# Reading a nanobody interface on a cysteine cluster protein

## The starting design and how it sits

The target is a YkgJ family cysteine cluster protein from Bradymonadales; the sequence may be one domain of it. The binder is a nanobody. Structures and outcomes here are all computed: modelled interfaces are scored, and no affinity is measured.

Target sequence: MTSRRFECTRCQRCCARPGQVEFSAPEVFLAASFLGVPPDELTEAYMHPRGSGWVIAVDEGSPCPFLGKRGCEIHPVKPSQCRTYPFWPEILDEPGAWQAEATWCEGIGRGPLYNDDAIAAILVGERDTFENDADVG

Starting nanobody: QVQLQESGGGLVQAGGSLRLSCAASGNTLEDSTTGWYRQAPGKEREFVAAILNERLILYADSVKGRFTISRDNAKNTVYLQMNSLKPEDTAVYYCASGARQYWGQGTQVTVSS

Backbone model:
Amino acid sequence: MTSRRFECTRCQRCCARPGQVEFSAPEVFLAASFLGVPPDELTEAYMHPRGSGWVIAVDEGSPCPFLGKRGCEIHPVKPSQCRTYPFWPEILDEPGAWQAEATWCEGIGRGPLYNDDAIAAILVGERDTFENDADVG
Amino acid sequence: QVQLQESGGGLVQAGGSLRLSCAASGNTLEDSTTGWYRQAPGKEREFVAAILNERLILYADSVKGRFTISRDNAKNTVYLQMNSLKPEDTAVYYCASGARQYWGQGTQVTVSS
């Protein structure tokens, strides 16, 4: 049994980390609908096609375009990649990766315990990493 | 608690210009998506332009190159500069903020041919 503590503090560092944020087509639609903008305008201006979905490239000095001054502007409808963080296989299974990730995310190592069953539920979309915290921000 | 007040609408000849303002009470425009939407009689409200954080500025295809959205953080105000106006731009223009949680009352723009 592997248990991990995590609680999102909304510190925003993951939104500024260089890399790619993946969006499925339904996730693009939800984000666009939440913001009240056309999905085609959003993808045309800020995303690149990747497979059947889209990606946002985050570079040094160029954080995710959804990052506002007080956090992610689409927080309630974040794509799966962001909703399941930090419970990715790359972080959970690689030796030392969980501790290393804590240097980026202050929420790692604090808050409620997530066992293997809870993590599996998060990864399949039955549960979020902020269970019942959707009303906060 | 956020209240939005639009101003700057009116009657203008085709080819003319207007500048709409959306002033907020409550200190949120710098921190959230603010956008302009419009509704012509008998039509659904449609997106015009939005500004999130200088990195995310969007325009509807029908207004690209003619309209410019901007924000003055010191005045907590978002502007829509509308140039080369056409009769098709006639509508009530609404400002929305906080991911469309807050809406103003609207301002009428009428473009005569």

Residue numbers run sequentially along each chain, so the nanobody's do not follow an antibody numbering scheme.

The modelled site on the target has two helical stretches, S33 to L35 and E41 to Y46, and two loops, G36 to P38 and P63 to R70, with E73 close by. The nanobody's CDR1 brings acid to base: E30 forms a salt bridge with the target's K69, and D31 with its R70.

CDR2 covers the middle. L58 lies against the target's V37, E41, L42 and Y46, L56 against Y46, P65 and F66, and L52 against F66. The side chains of N53 and R55 hydrogen-bond to the backbone of the P63 to R70 loop, while the backbones of R55 and I57 bond to Y46.

In CDR3, A99 rests on F34, and R100 reaches the backbone of S33. Framework residues Y37, F47 and K64 complete the contact, with K64 in a salt bridge to E41. The binder's D61 sits near E41 and E44, which carry the same negative charge.

## CDR2 and CDR3 around L35 and V37

Trial 1 makes the substitution L58S in the starting design. It is predicted to be very harmful, and the starting design remains the current lead. L58 packs among V37, E41, L42 and Y46 of the target; with S58 the model no longer settles on a dependable pose. A likely reason is that serine is small and polar, so it fills this largely nonpolar spot poorly.

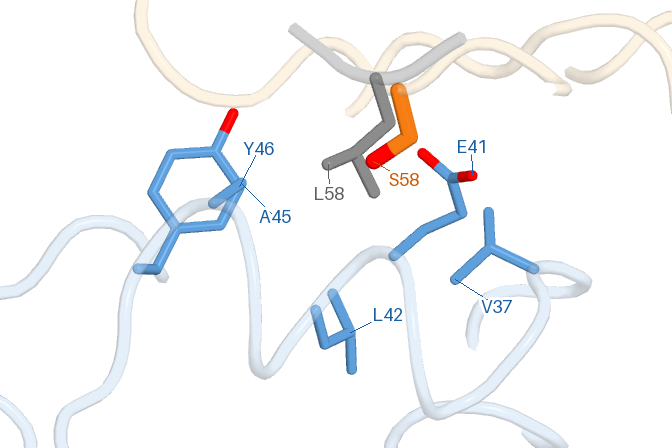
L58S in close-up, with the old side chain in gray, the new one in orange, and the target's V37, E41, L42, A45 and Y46 in blue. Here and below, any dashes link polar atoms that lie close in one sampled model; the discussion ignores those that don't recur across predictions.

Trial 2 turns to CDR3 with A99G. This substitution is predicted to be helpful, and it is carried forward as the current lead. The side chain of A99 packs on the target's F34, whereas G99 only grazes F34, L35 and G36. The binder's F47 also loses its packing on V37. Contacts shrink rather than grow, so they do not explain the gain.

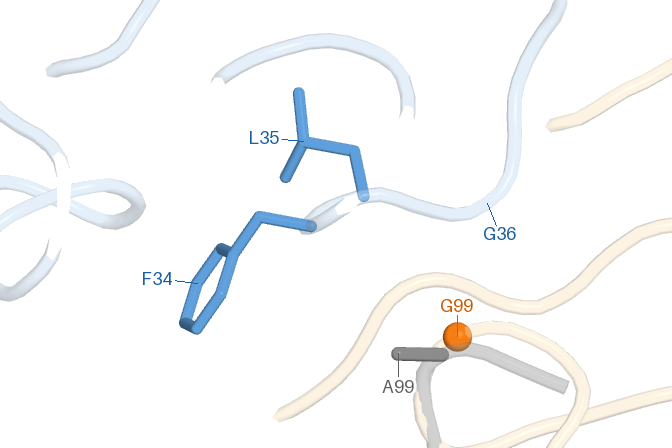
A99G, with the old binder laid onto the new pose, beside the target's F34, L35 and G36.

Trial 3 combines two CDR2 substitutions, L52E and L58Y. Together they are predicted to be very harmful, so the lead is unchanged. In that lead, L52 packs on the target's L35 and E73, and L58 on V37 and Y46; the variant gives no pose firm enough to read contacts from. E52 would probably place a negative charge near E73, which is also negative, but the pair cannot show how much each change contributes.

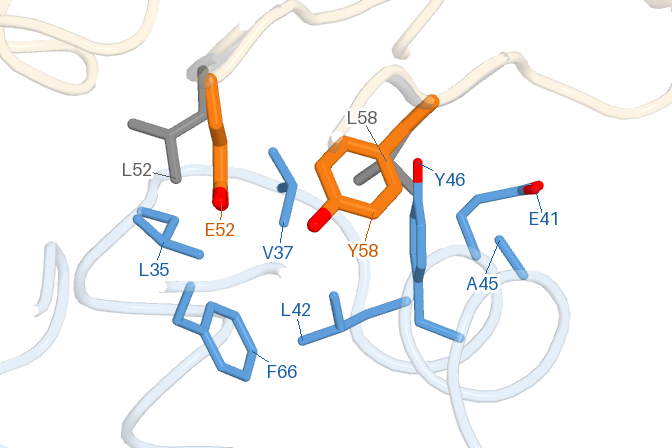
L52E and L58Y laid onto the earlier design's pose, with the target's L35, V37, E41, L42, A45, Y46 and F66.

Trial 4 tests L52I. The prediction is helpful, and I52 joins G99 in the current lead. Isoleucine touches the same two target residues as leucine did, L35 and E73. The contact list therefore does not account for the improvement, though the branched side chain, equal in size and just as nonpolar, may simply fit better.

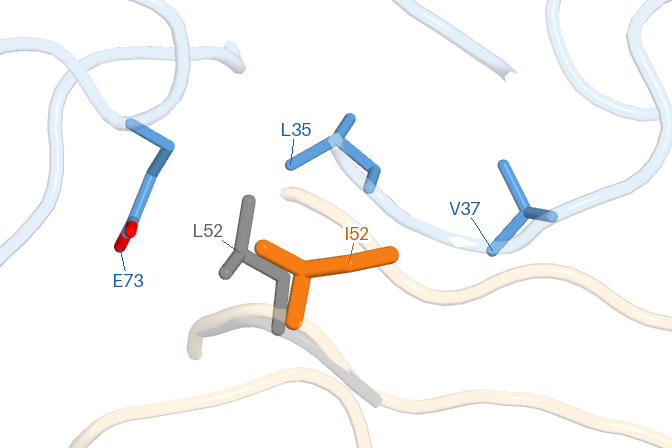
L52I in close-up, with the target's L35, V37 and E73.

Trial 5 returns to position 58 with L58F. It is predicted to be very harmful, and the lead stands. F58 still packs on V37, E41, L42 and Y46, exactly the residues L58 meets, so the contacts alone do not reveal the problem. The ring is bulkier than leucine's side chain and may crowd the spot.

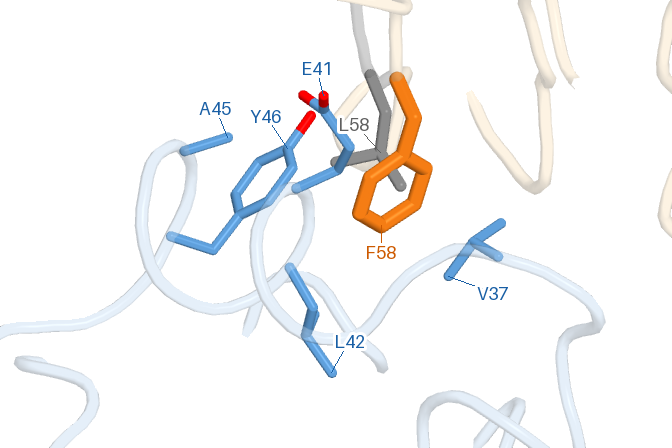
L58F in close-up, with the target's V37, E41, L42, A45 and Y46.

## The CDR2 turn and its surroundings

Trial 6 changes two neighbors at once, N53R and R55K. The pair is predicted to be very harmful and is not kept. In the lead, the side chain of N53 hydrogen-bonds to the backbone of P65 and to E73, while that of R55 bonds to the backbone of L67 and packs on P63. None of this can be read with confidence in the variant. Lysine keeps arginine's positive charge, so lost charge at 55 is an unlikely cause, but the two substitutions cannot be separated.

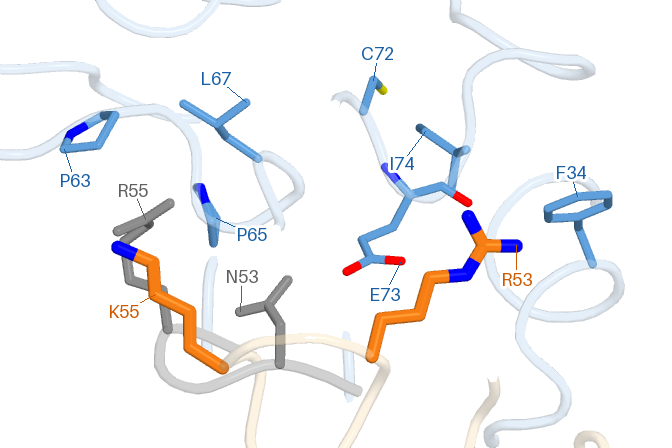
N53R and R55K laid onto the earlier design's pose, with the target's F34, P63, P65, L67, C72, E73 and I74.

Trial 7 places a long side chain at the edge of CDR2 with A50R. It is predicted to be harmful, and the lead keeps its alanine. A50 hardly reaches V37. R50 does much more, hydrogen-bonding to the backbone of L35 and G36 and packing on G36 and V37. Those added contacts evidently do not pay for themselves; one plausible cost is crowding a large, charged group against nonpolar V37.

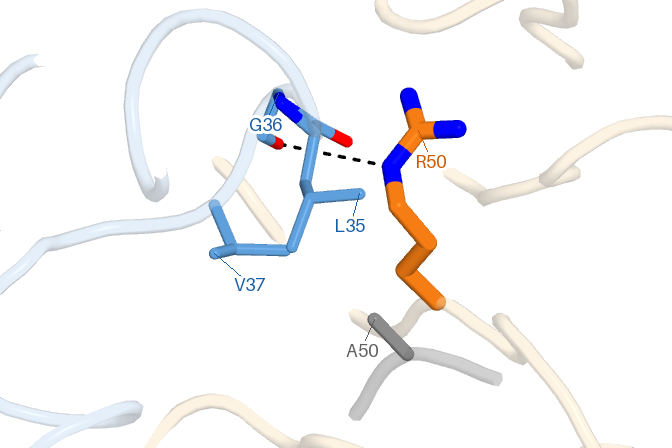
A50R in close-up, with the target's L35, G36 and V37.

Trial 8 substitutes I52F. This too is predicted to be harmful, so I52 stays. The phenylalanine still packs on the target's L35 but exchanges E73 for V37. Around it, F47 gains packing on V37 and L58 loses E41. The larger ring probably unsettles an arrangement that the smaller isoleucine fits.

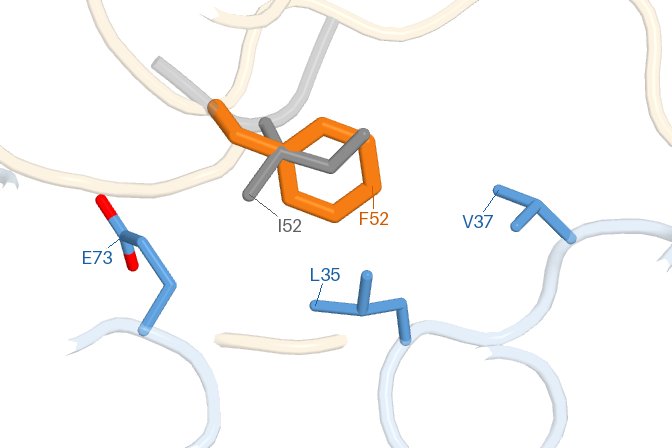
I52F in close-up, with the target's L35, V37 and E73.

Trial 9 pairs Y59R in CDR2 with R100I in CDR3. The outcome is predicted to be harmless, about level with the lead, which stays as it is. Both Y59 and R59 only brush E41. R100 gives up its side-chain hydrogen bond to the backbone of G36, and I100 makes just slight contact there; K64 also loses a salt bridge with E44. Either these bonds are worth little or one substitution offsets the other, and the pair cannot say which.

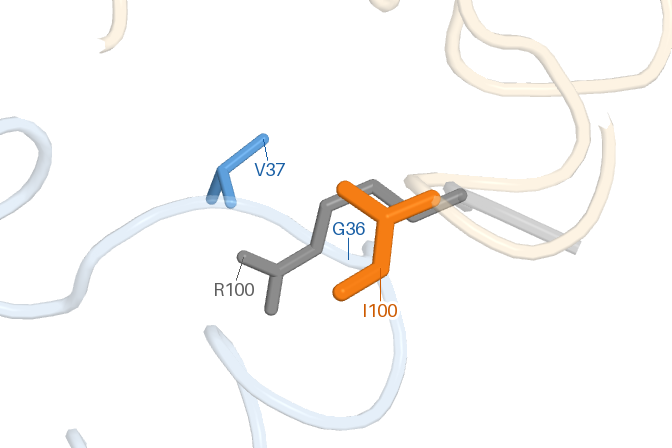
R100I in close-up, with the target's G36 and V37.

Trial 10 comes back to the turn with N53K and R55M. Together they are predicted to be very harmful, and neither is adopted. The lead's bonds to P65, E73 and L67 are again at stake, and again the model offers no reliable pose. Methionine lacks arginine's charged, hydrogen-bonding group, so it probably cannot replace the bond to L67, although K53 may share the blame.

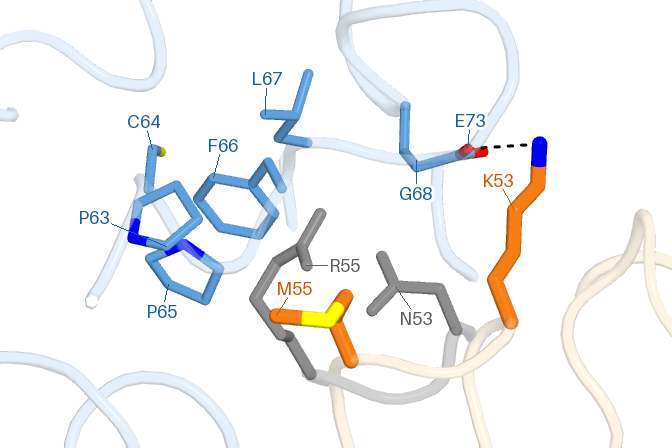
N53K and R55M in close-up, with the target's P63, C64, P65, F66, L67, G68 and E73.

## CDR1 and CDR3 over L35 and G36

Trial 11 joins T33P in CDR1 to R100N in CDR3. The pair is predicted to be helpful, and both substitutions enter the current lead. T33 uses its side chain to hydrogen-bond to the backbone of L35; P33 packs on L35 instead. N100 keeps the bond that R100 makes to the backbone of G36 and also packs on that glycine. Nonpolar proline plausibly suits L35, but the credit belongs to the pair.

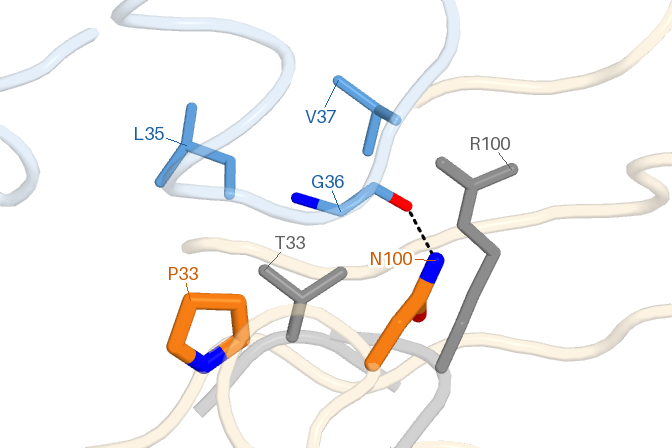
T33P and R100N in close-up, with the target's L35, G36 and V37.

Trial 12 restores the original CDR3 residue with G99A. In this newer lead it is predicted to be harmless, neither better nor worse, and G99 is retained. A99 packs on L35, where G99 only skims S33, F34, L35 and G36, and N53 gains a hydrogen bond to E73. The extra contacts bring no predicted benefit. Glycine's earlier advantage may therefore depend on the residues around it.

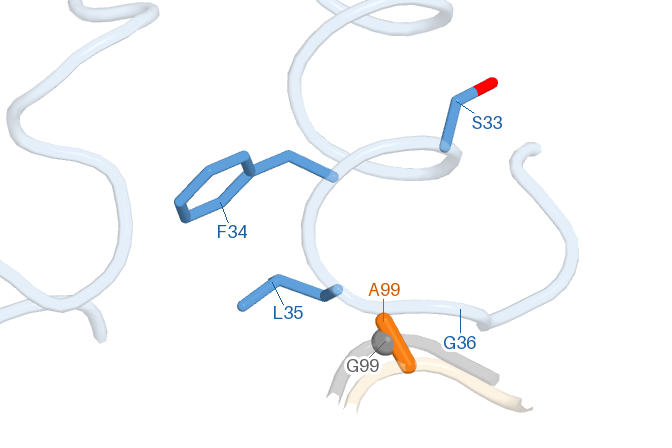
G99A in close-up, with the target's S33, F34, L35 and G36.

## Across the two target loops

Trial 13 makes the single substitution N53H. It is predicted to be harmless, and the lead does not change. The side chain of H53 keeps the bond to the backbone of P65, adds one to that of L67, and packs on L67, G68 and E73. Meanwhile R55 loses its packing on P63. Histidine can hydrogen-bond as asparagine does, which may be why it is tolerated.

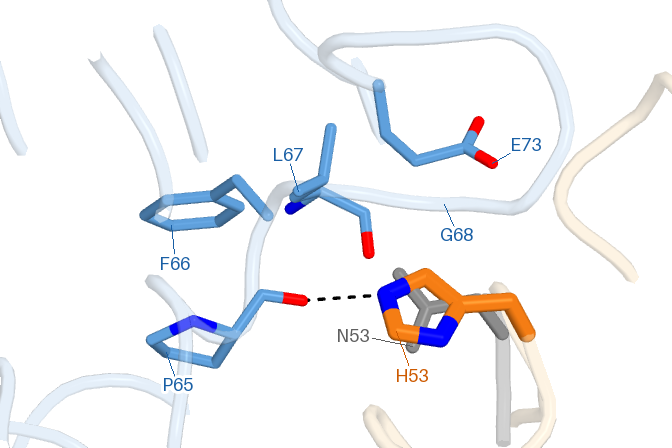
N53H in close-up, with the target's P65, F66, L67, G68 and E73.

Trial 14 introduces two aromatic residues, L56Y and G99F. The combination is predicted to be very harmful and is set aside. Y56 holds L56's packing on Y46, P65 and F66, and adds L42, A45 and a hydrogen bond to the backbone of L42; F99 packs on F34 and L35. Yet P33 loses L35, and R55 loses P63. The added bulk may push these neighbors away, but the trial does not show which ring matters more.

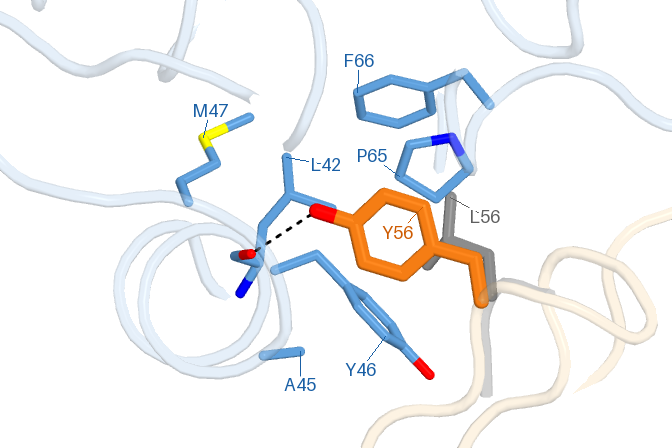
L56Y in close-up, with the target's L42, A45, Y46, M47, P65 and F66.

Trial 15 tries the largest side chain at position 99, G99W. It is predicted to be harmless, and glycine remains in the lead. W99 packs on F34 and E73 and hydrogen-bonds to the backbone of E73, while K64 gains a salt bridge with E41. Against that, D31 loses its salt bridge with R70, and P33 its packing on L35. These gains and losses plausibly cancel.

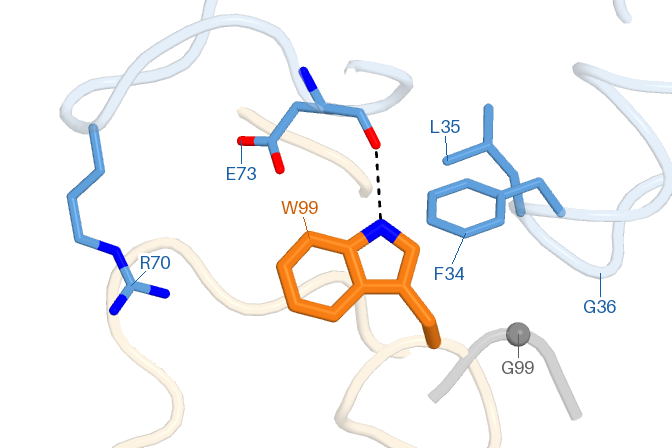
G99W in close-up, with the target's F34, L35, G36, R70 and E73.

Trial 16 substitutes L58H. It is predicted to be very harmful, so L58 stays. Leucine packs on V37 and Y46 in the lead, and with H58 no trustworthy placement emerges. Histidine's ring is more polar than leucine's side chain, a probable mismatch beside V37.

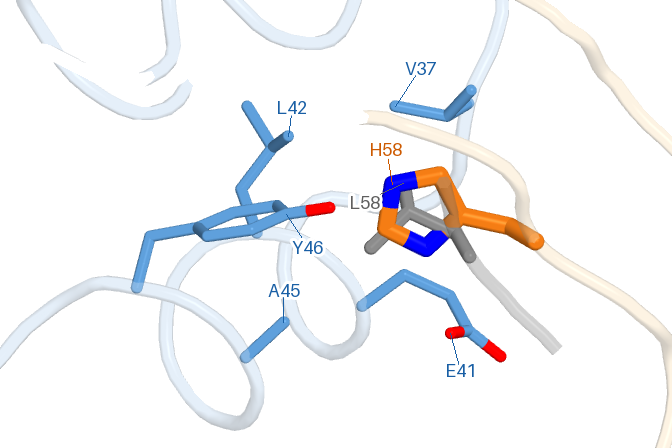
L58H in close-up, with the target's V37, E41, L42, A45 and Y46.

Trial 17 exchanges one nonpolar CDR1 residue for another, P33L. The result is predicted to be very harmful, and P33 is kept. L33 still packs on L35, and K64 gains a salt bridge with E41, but N53 loses its packing on E73 and N100 its packing on G36. Leucine's longer, more flexible side chain may disturb the surroundings; being nonpolar is evidently not enough here.

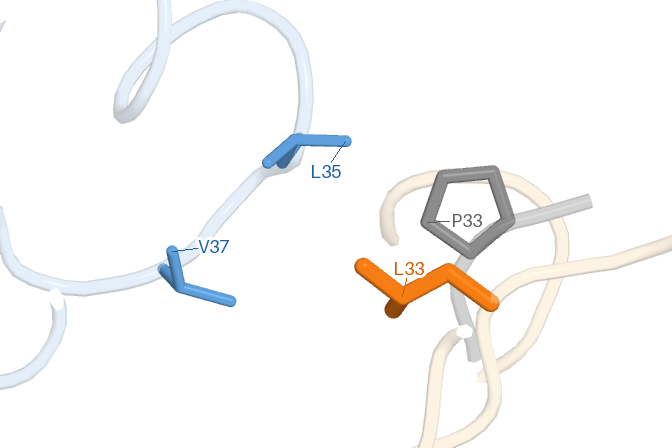
P33L in close-up, with the target's L35 and V37.

The best design overall is therefore the lead from trial 11, carrying T33P, L52I, A99G and R100N. Against the starting design, the four together are predicted to be very helpful, though the modelled interface earns only moderate confidence.

Final nanobody: QVQLQESGGGLVQAGGSLRLSCAASGNTLEDSPTGWYRQAPGKEREFVAAIINERLILYADSVKGRFTISRDNAKNTVYLQMNSLKPEDTAVYYCASGGNQYWGQGTQVTVSS

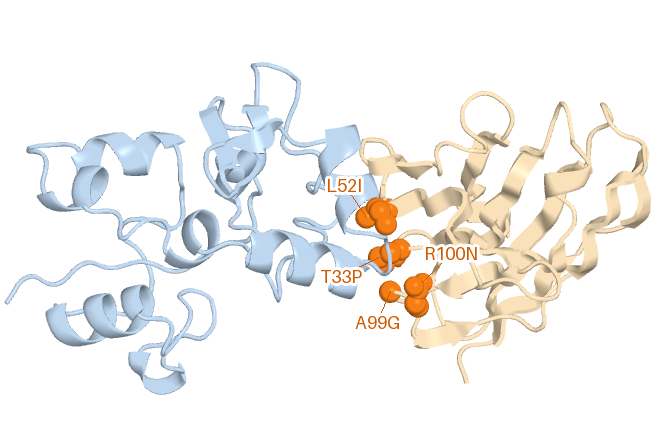
The whole final complex, with the target in pale blue, the binder in pale orange, and the side chains that differ from the start as orange spheres.

## What this target wants from a binder

The predictions favor a compact, nonpolar center. Position 58 is the most demanding: leucine is preferred against V37 and Y46, and serine, phenylalanine and histidine are each predicted to be very harmful there alone. Position 52, facing L35 and E73, favors isoleucine over leucine and disfavors phenylalanine; glutamate appears only in an unfavorable pair. Position 50 is better left as small alanine than filled with arginine.

At position 33, proline over L35 is favored and leucine is not, although proline arrived together with N100. Asparagine at 100 can hold the backbone of G36, but its own share of that gain is unknown.

Around the P63 to R70 loop, a hydrogen-bonding side chain at 53 suits the backbone of P65, and asparagine and histidine serve about equally. Keeping R55 is prudent, since both pairs that altered it along with N53 fare very badly, though neither isolates its role. L56 also looks worth keeping, with the same reservation. Position 99 is more forgiving: in the later lead, glycine, alanine and tryptophan come out about level.

E30 and D31 match the target's basic K69 and R70 by charge, but no trial tests them directly. What to avoid is polarity or extra bulk at 58, a larger ring at 52, and the assumption that more contacts mean a better design: A50R adds several and is still predicted to be harmful.